Engineer: The target is a flavin reductase like domain-containing protein: MKIEVRSNHTRIIHPKHTYLVTSISKDGKGNVCAVAWASPVSHDPPLLMIALQHGHKTTANIKETGIFTINIPSYKLRDQVIAAGTRSGWDVDKIETIPLTFKEGKTGCPVIEECIGWVECTVRDRYRCGDHTVFVGEVISTMAEETHWKGYWDNPEILLHYGGDQFGMGKKT

The starting nanobody is: QVQLVESGGGLVQVGGSLRLSCVVSGSTISGRAIGWYRQAPGKRREMVADILTDDSLVYAGSVKGRFTISRDNAKKTSYLQMNNVKPEDTGVYYCRLINKGVYWGQGTQVTVSS

The predicted pose of the binder on its target:
């Protein structure tokens, strides 16, 4: 028997793979945030979307500079992802305080070395969607760890967000 | 103070060619991401061509085989060679540099006439 869900309606499509989105301000200062609300939206051209709350530092950065990176963490990075999702980039320098190694990507946007891969994007479109801004990014550069990539993610241990503070691991069987 | 100045825009016939230049002052461009974007009326700015930090080149699908991006590091100049232009190439073309910040030029108008 099913029950009526009366709140947190969007969690019905969780669990979702959780990513680390990096961005850069016009002054060159980096930021990182946790994002579960991402999806491919086009094969040709290759387009991906992310949805970010209007007030996030990452949202402001991407509006200013038009670039962002989706970094793919394995489950090993659970604590770093939680830290990135629970602190404000307006209040702390997350690049300096979260134990991750940030390098300059091919676009100039930060990439995260400990992630199993990343995709660097340039913004093609944005849409105001309720309390979130959706950015549609065109794929510029994609890197994947050789041991995990066979044209798809082969046996990664991915981090899944269920909702609130509930996380899990996804694994290919 | 970093400044980017585009030039070379103008009117061009369908099938014709045009070369855009972006002169950068106040920054080096060697080893930096520098590229060209365009904006048609009523549309958002889109990437046209980019030189990445590893010198690899990226092109939008709509311009592959027709446009060529290059740079001269000594002159601090990026070029966009536009060949076989189409009506949909009409728009304002902007240069963008990323070097410890993100810098845009003022843009140069390209109009493709039939």
């Amino acid at each position: 028997m099913k029950i009526e869900v009366r709140s947190n309606h969007t969690r019905i499509i969780h669990p979702k793979h959780t990513y680390l989105v990096t961005s850069i301000s016009k002054d060159g200062k980096g930021n990182v945030c946790a994002v579960a609300w991402a999806s491919p939206v086009s094969h040709d051209p290759p387009l991906l979307m992310i949805a970010l709350q209007h007030g996030h530092k990452t949202t402001a950065n991407i509006k200013e500079t038009g670039i962002f990176t989706i970094n793919i963490p394995s489950y090993k990075l659970r604590d770093q992802v939680i830290a990135a999702g629970t602190r404000s980039g307006w209040d702390v320098d997350k690049i300096e305080t979260i134990p991750l190694t940030f390098k300059e990507g091919k676009t100039g946007c930060p990439v995260i070395e400990e992630c199993i891969g990343w995709v660097e994007c340039t913004v093609r479109d944005r849409y105001r969607c309720g309390d979130h801004t959706v950015f549609v990014g065109e794929v510029i550069s994609t890197m994947a760890e050789e041991t995990h990539w066979k044209g798809y993610w082969d046996n990664p241990e991915i981090l899944l967000h269920y909702g609130g503070d509930q996380f899990g691991m996804g694994k290919k069987t | 103070q970093v400044q980017l100045v585009e030039s070379g825009g103008g009117l061009v016939q369908v099938g014709g060619s045009l070369r855009l230049s972006c002169v950068v002052s106040g920054s080096t461009i060697s080893g930096r991401a520098i590229g060209w974007y365009r904006q048609a009326p009523g549309k958002r700015r889109e990437m046209v061509a980019d030189i990445l930090t590893d010198d690899s080149l990226v092109y939008a699908g709509s311009v592959k085989g027709r446009f060529t991006i290059s740079r001269d590091n000594a002159k601090k100049t990026s070029y966009l060679q536009m060949n076989n232009v189409k009506p949909e190439d009409t728009g304002v073309y902007y240069c963008r540099l990323i070097n410890k910040g993100v810098y845009w030029g003022q843009g140069t108008q390209v109009t493709v006439s039939s």

Analyst: All structures and binding effects here are computed, not measured.

Engineer: Gain, loss or no change from I98→V in the binder's CDR3?

Analyst: A predicted gain, so this variant becomes the incumbent. Isoleucine only grazes target I67, T107 and G108, while valine, one carbon smaller, settles against G108. The shorter side chain may fit more closely against that glycine's backbone.

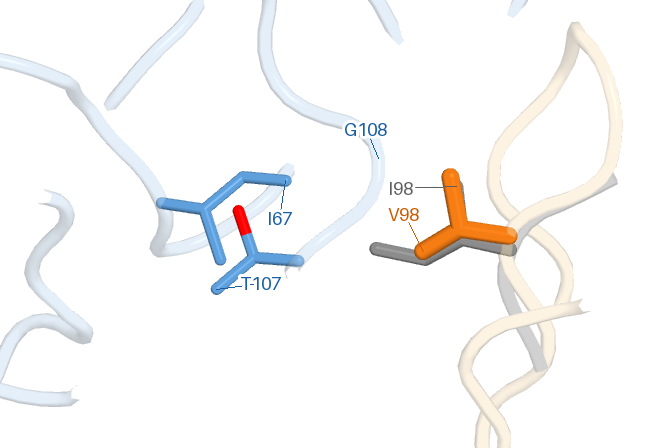
I98→V beside target I67, T107 and G108, with the old side chain gray, the new one orange and target residues blue. Here and below, any dashes link polar atoms that lie close in one sampled model; the text counts only contacts that most of the models share.

Engineer: Is T53→P in CDR2 bad news for binding?

Analyst: Yes, very bad in the prediction, and threonine stays. It rests against target K106 and hydrogen-bonds to the backbone of G105 and K106. With proline, the binder has no reliable placement. Proline lacks both a hydroxyl and a backbone NH, so it probably cannot sustain those bonds.

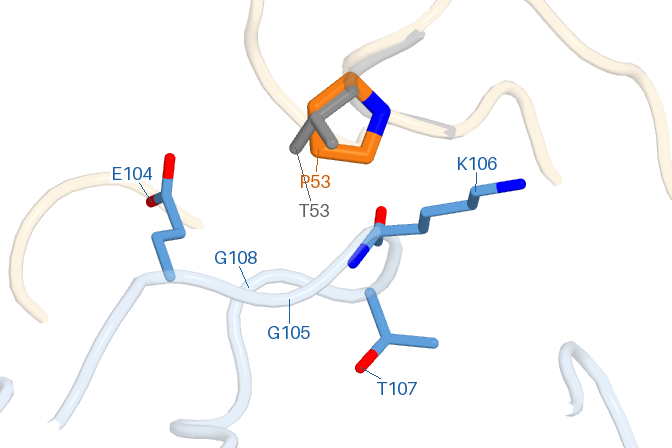
T53→P, overlaid on the earlier pose, with target E104 through G108.

Engineer: If the incumbent acquires L52→I in CDR2, which way does binding move?

Analyst: Sharply downward, as modelled, so leucine remains. It lies against target K106 and I140. Isoleucine keeps only K106, and binder T53 loses its bond to target G105. Branching nearer the backbone seems to spoil the fit despite the identical size.

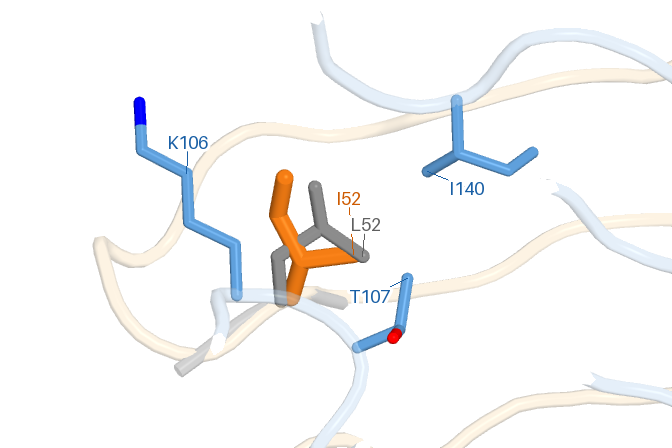
L52→I with target K106, T107 and I140.

Engineer: Gain, loss or no change from K100→I in CDR3?

Analyst: A predicted loss, and it is dropped. The lysine's backbone hydrogen-bonds to that of target G28, whereas isoleucine merely brushes I24, D27 and G28. Since the lost bond is between backbones, the side chain may act through the loop's shape.

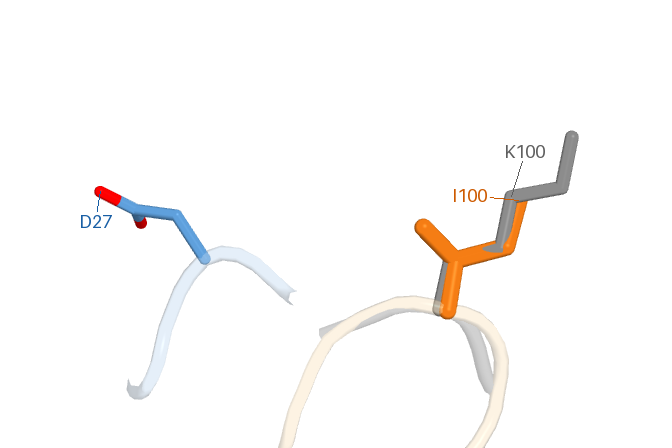
K100→I near target D27.

Engineer: Is G101→Q, next along that loop, bad news?

Analyst: Yes, computed binding is far worse, so the incumbent stands. Glycine skims target K26, D27 and G28, and glutamine leans on D27. Those contacts don't explain so large a drop.

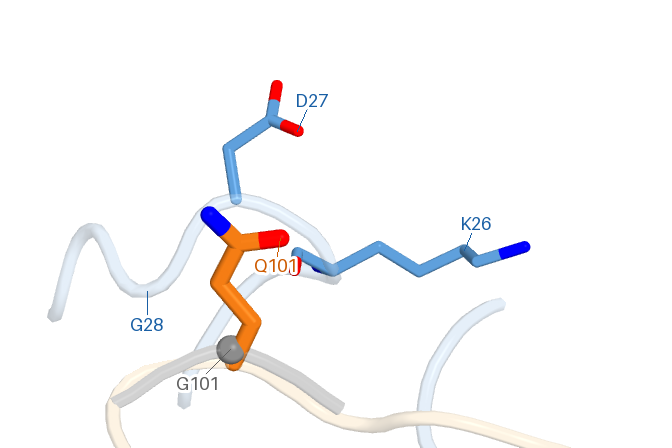
G101→Q with target K26, D27 and G28.

Engineer: Suppose CDR2 takes D50→W. Where does binding go?

Analyst: Upward, the prediction says, and tryptophan is carried forward. Aspartate has no lasting target contact, but the indole ring lies against target I67 and T107. Binder R96 also gains a hydrogen bond to the backbone of target T65. A broad, mostly nonpolar ring plausibly covers surface that a short, charged side chain leaves bare.

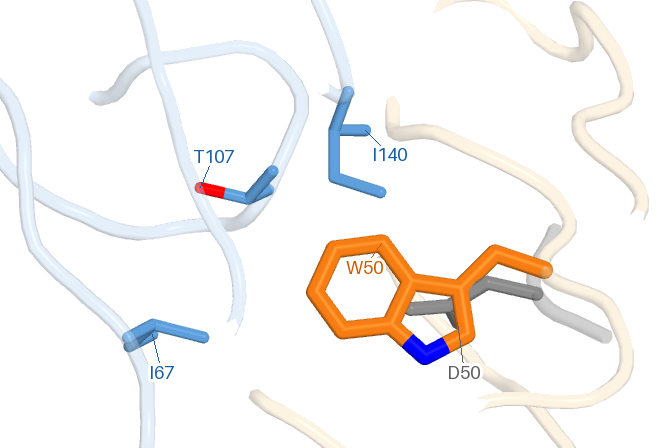
D50→W with target I67, T107 and I140.

Engineer: Gain, loss or no change from D54→G in CDR2?

Analyst: A large predicted loss, so aspartate stays. It sits against target K106 and forms a salt bridge with it, while glycine holds no contact. Binder W50 also loses target I67, and binder T53 loses a bond to the target's K106 backbone. The charge pair may help hold the whole loop in place.

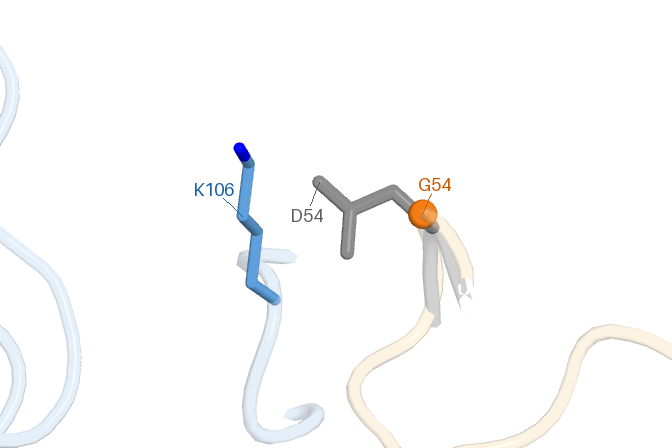
D54→G beside target K106.

Engineer: Does R96→K in CDR3 spell trouble for binding?

Analyst: No, it is predicted to be about neutral, and the incumbent keeps arginine. Both long, positive side chains hydrogen-bond to the backbone of target T65, which suggests either can serve. Binder M47 picks up contact with target I140, without evident benefit.

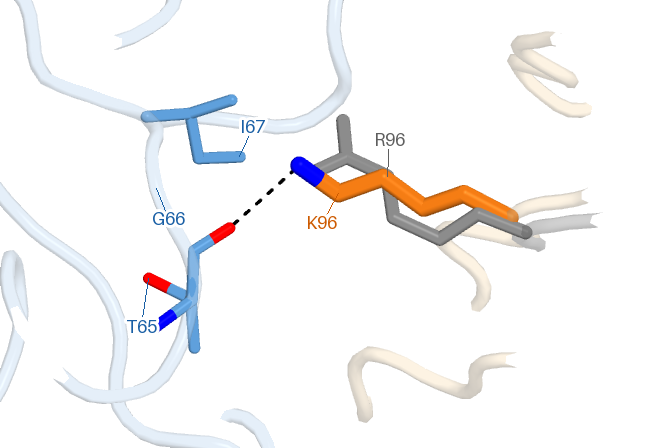
R96→K with target T65, G66 and I67.

Engineer: If CDR1 acquires A33→R, which way does binding move?

Analyst: Steeply downward, by the computation, and alanine is retained. Its methyl group nestles against target T107, while the arginine variant finds no dependable binding position. There is probably too little room for a long, charged side chain.

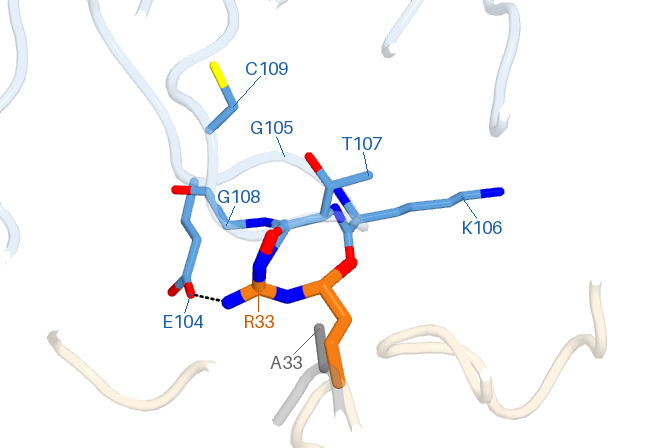
A33→R with target E104 through C109.

Engineer: Gain, loss or no change from R32→Y/L52→M/T53→F/D55→G, across CDR1 and CDR2?

Analyst: A heavy predicted loss, and none is kept. In the incumbent, R32 forms a salt bridge with target E104, L52 touches target K106 and I140, T53 bonds to the target backbone, and D55 has no stable partner. The variant cannot be placed with confidence. Trading threonine's hydroxyl for a bulky ring is a plausible cause, but the four effects can't be separated.

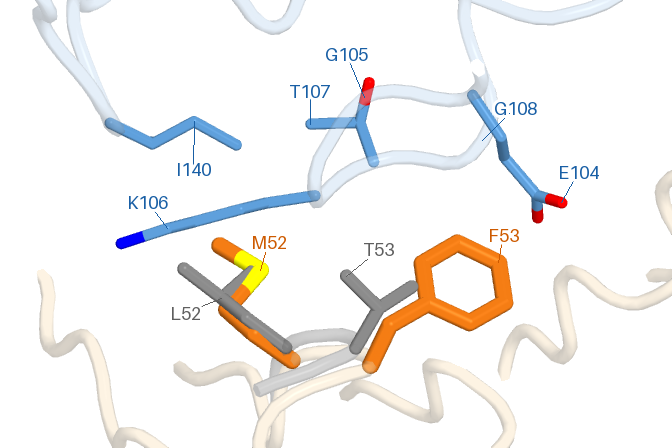
T53→F and L52→M with target E104 through G108 and I140.

Engineer: Is W50→Y/L52→A/T53→A/D54→N, all in CDR2, bad news?

Analyst: Yes, expected binding is far worse, so the incumbent holds. The original residues together engage target I67, G105, K106, T107 and I140, and their replacements yield no trustworthy pose. Smaller nonpolar surfaces, a missing hydroxyl and a neutralized charge could all contribute.

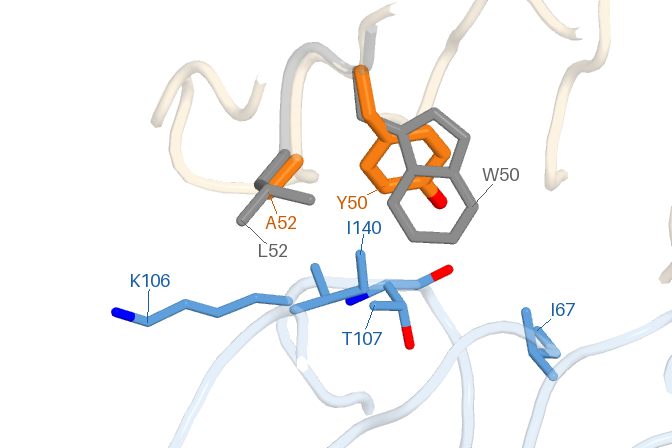
W50→Y and L52→A, overlaid on the earlier pose, with target I67, K106, T107 and I140.

Engineer: Suppose CDR2 and CDR3 take W50→D/V58→I/V98→I/V102→A. Where does binding go?

Analyst: Far downward in the prediction, and the set is discarded. Binder position 50 loses target I67 and T107, position 58 loses I140, and position 98 trades G108 for I67. Binder V102 contacts target I24 and T65 and shares a backbone bond with K26, whereas alanine only grazes T65. The binder shifts, and its R96 loses the bond to target T65. Undoing both earlier gains probably contributes, though no single cause is isolated.

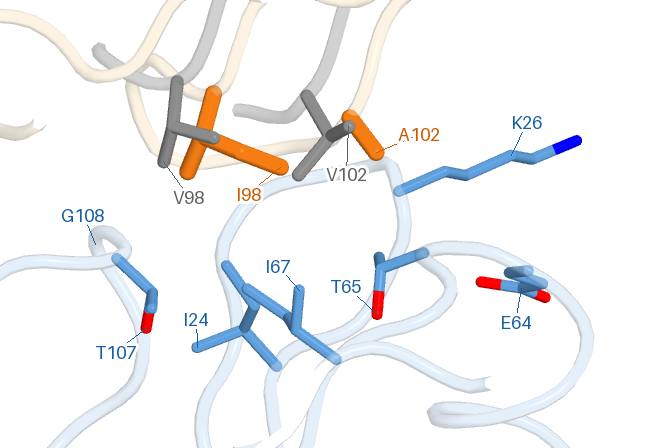
V102→A and V98→I with target I24, K26, E64, T65, I67, T107 and G108.

Engineer: Gain, loss or no change from L52→Y?

Analyst: A large computed loss, so leucine stays. Where leucine fits against target K106 and I140, tyrosine leaves the binder's position uncertain. Taken with the isoleucine result, this suggests a site selective for shape.

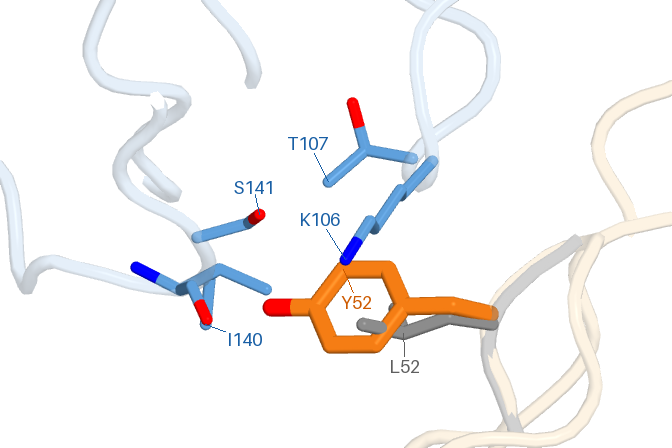
L52→Y, overlaid on the earlier pose, with target K106, T107, I140 and S141.

Engineer: Is G31→H/R32→K/R96→K/G101→T, in CDR1 and CDR3, bad news?

Analyst: No, it's good news as predicted, and all four enter the incumbent. Unlike the lightly touching glycine, binder T101 rests on target K26 and hydrogen-bonds to the backbone of S25 and K26. Binder H31 brushes target E104, where glycine has no firm contact. Binder M47 gains target I140, and binder V98 adds target I67 and T107.

There are costs. Binder K32 lacks arginine's salt bridge to target E104, binder K96 swaps the bond to target T65 for faint contact with I67 and T122, and binder V102 loses its backbone bond to target K26. Threonine's new bonds may outweigh these, but no variant tests it alone.

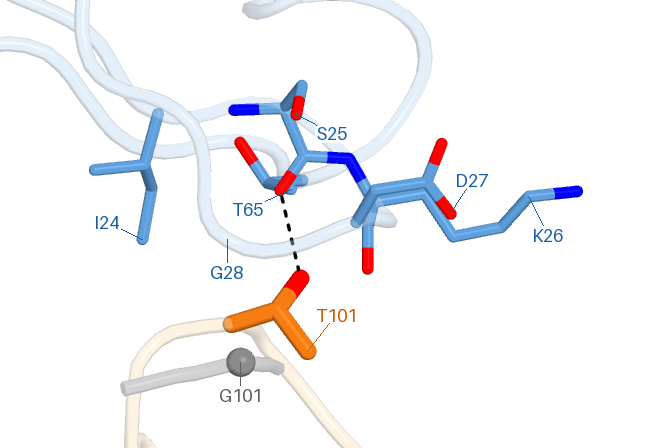
G101→T with target I24 through G28 and T65.

Engineer: If the incumbent acquires A33→E/L52→Y/K96→T/T101→V, spanning all three CDRs, which way does binding move?

Analyst: Strongly downward, as modelled, and none is adopted. No convincing pose emerges. The substitutions alter the binder's A33 against target T107, L52 against target K106, T107 and I140, and the loosely engaged K96, while valine removes T101's hydroxyl. L52→Y alone is already damaging in the earlier incumbent, so the others' share is unclear.

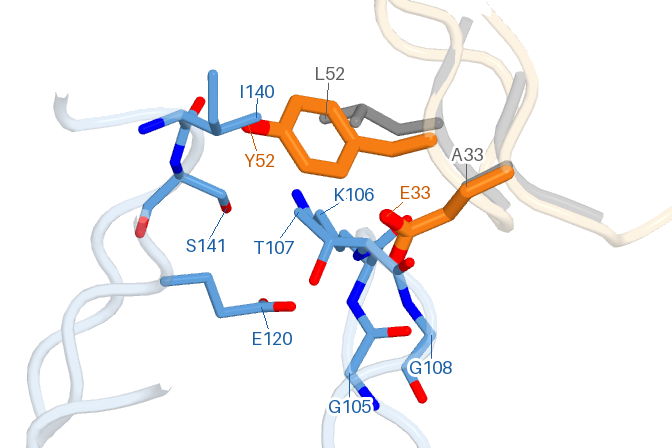
L52→Y and A33→E, overlaid on the earlier pose, with target G105 through G108, E120, I140 and S141.

Engineer: Gain, loss or no change from L52→H?

Analyst: A large predicted loss, and leucine remains. Histidine keeps target I140 and hydrogen-bonds to its backbone, but gives up K106 and T107. The binder moves: its A33 leaves target T107, its M47 leaves target T122, its Y37 switches from target T122 to E138, and its K96 bonds to target T122. The new polar contacts apparently cannot replace the lost packing.

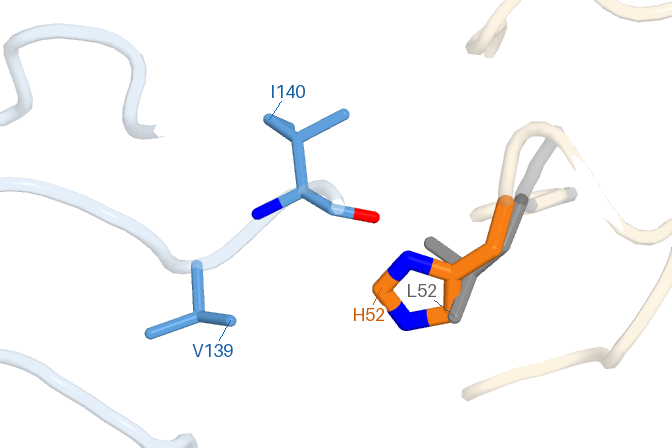
L52→H, with the old binder overlaid on the new pose, beside target V139 and I140.

Engineer: Which design is best overall?

Analyst: The one carrying G31→H/R32→K/D50→W/R96→K/I98→V/G101→T. It is predicted to bind far better than the start, with a confidently modelled interface: QVQLVESGGGLVQVGGSLRLSCVVSGSTISHKAIGWYRQAPGKRREMVAWILTDDSLVYAGSVKGRFTISRDNAKKTSYLQMNNVKPEDTGVYYCKLVNKTVYWGQGTQVTVSS

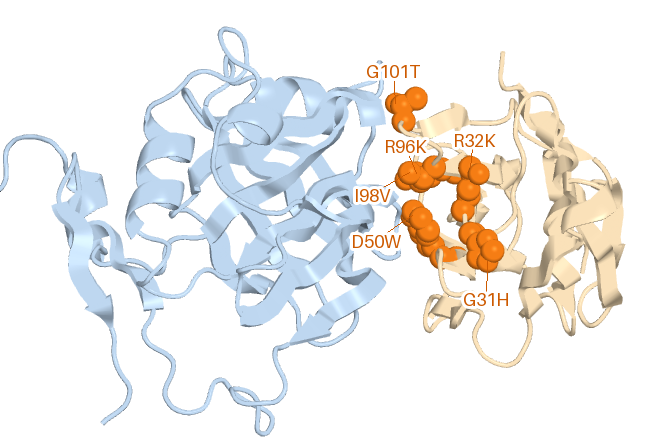
The final complex, with the target pale blue, the binder pale orange and side chains that differ from the start as orange spheres.

Engineer: What does this target want from a binder?

Analyst: The predictions favor a CDR2 fitted around target K106, T107 and I140. On the binder, that means a broad aromatic at 50, leucine at 52, hydrogen-bonding threonine at 53 and a negative charge at 54, with a small CDR1 residue at 33.

In CDR3, they favor compact valines at 98 and 102, facing target G108, I67 and T65. They also favor keeping K100 and, less certainly, placing threonine at 101 to bond with the target backbone. In the modelled framework, binder Y37 and M47 meet target T122 and binder R44 pairs with target D125, though no variant changes them.

They argue against a long, charged residue at binder position 33, isoleucine or polar rings at 52, proline at 53, glycine at 54, isoleucine at 100 and glutamine at 101.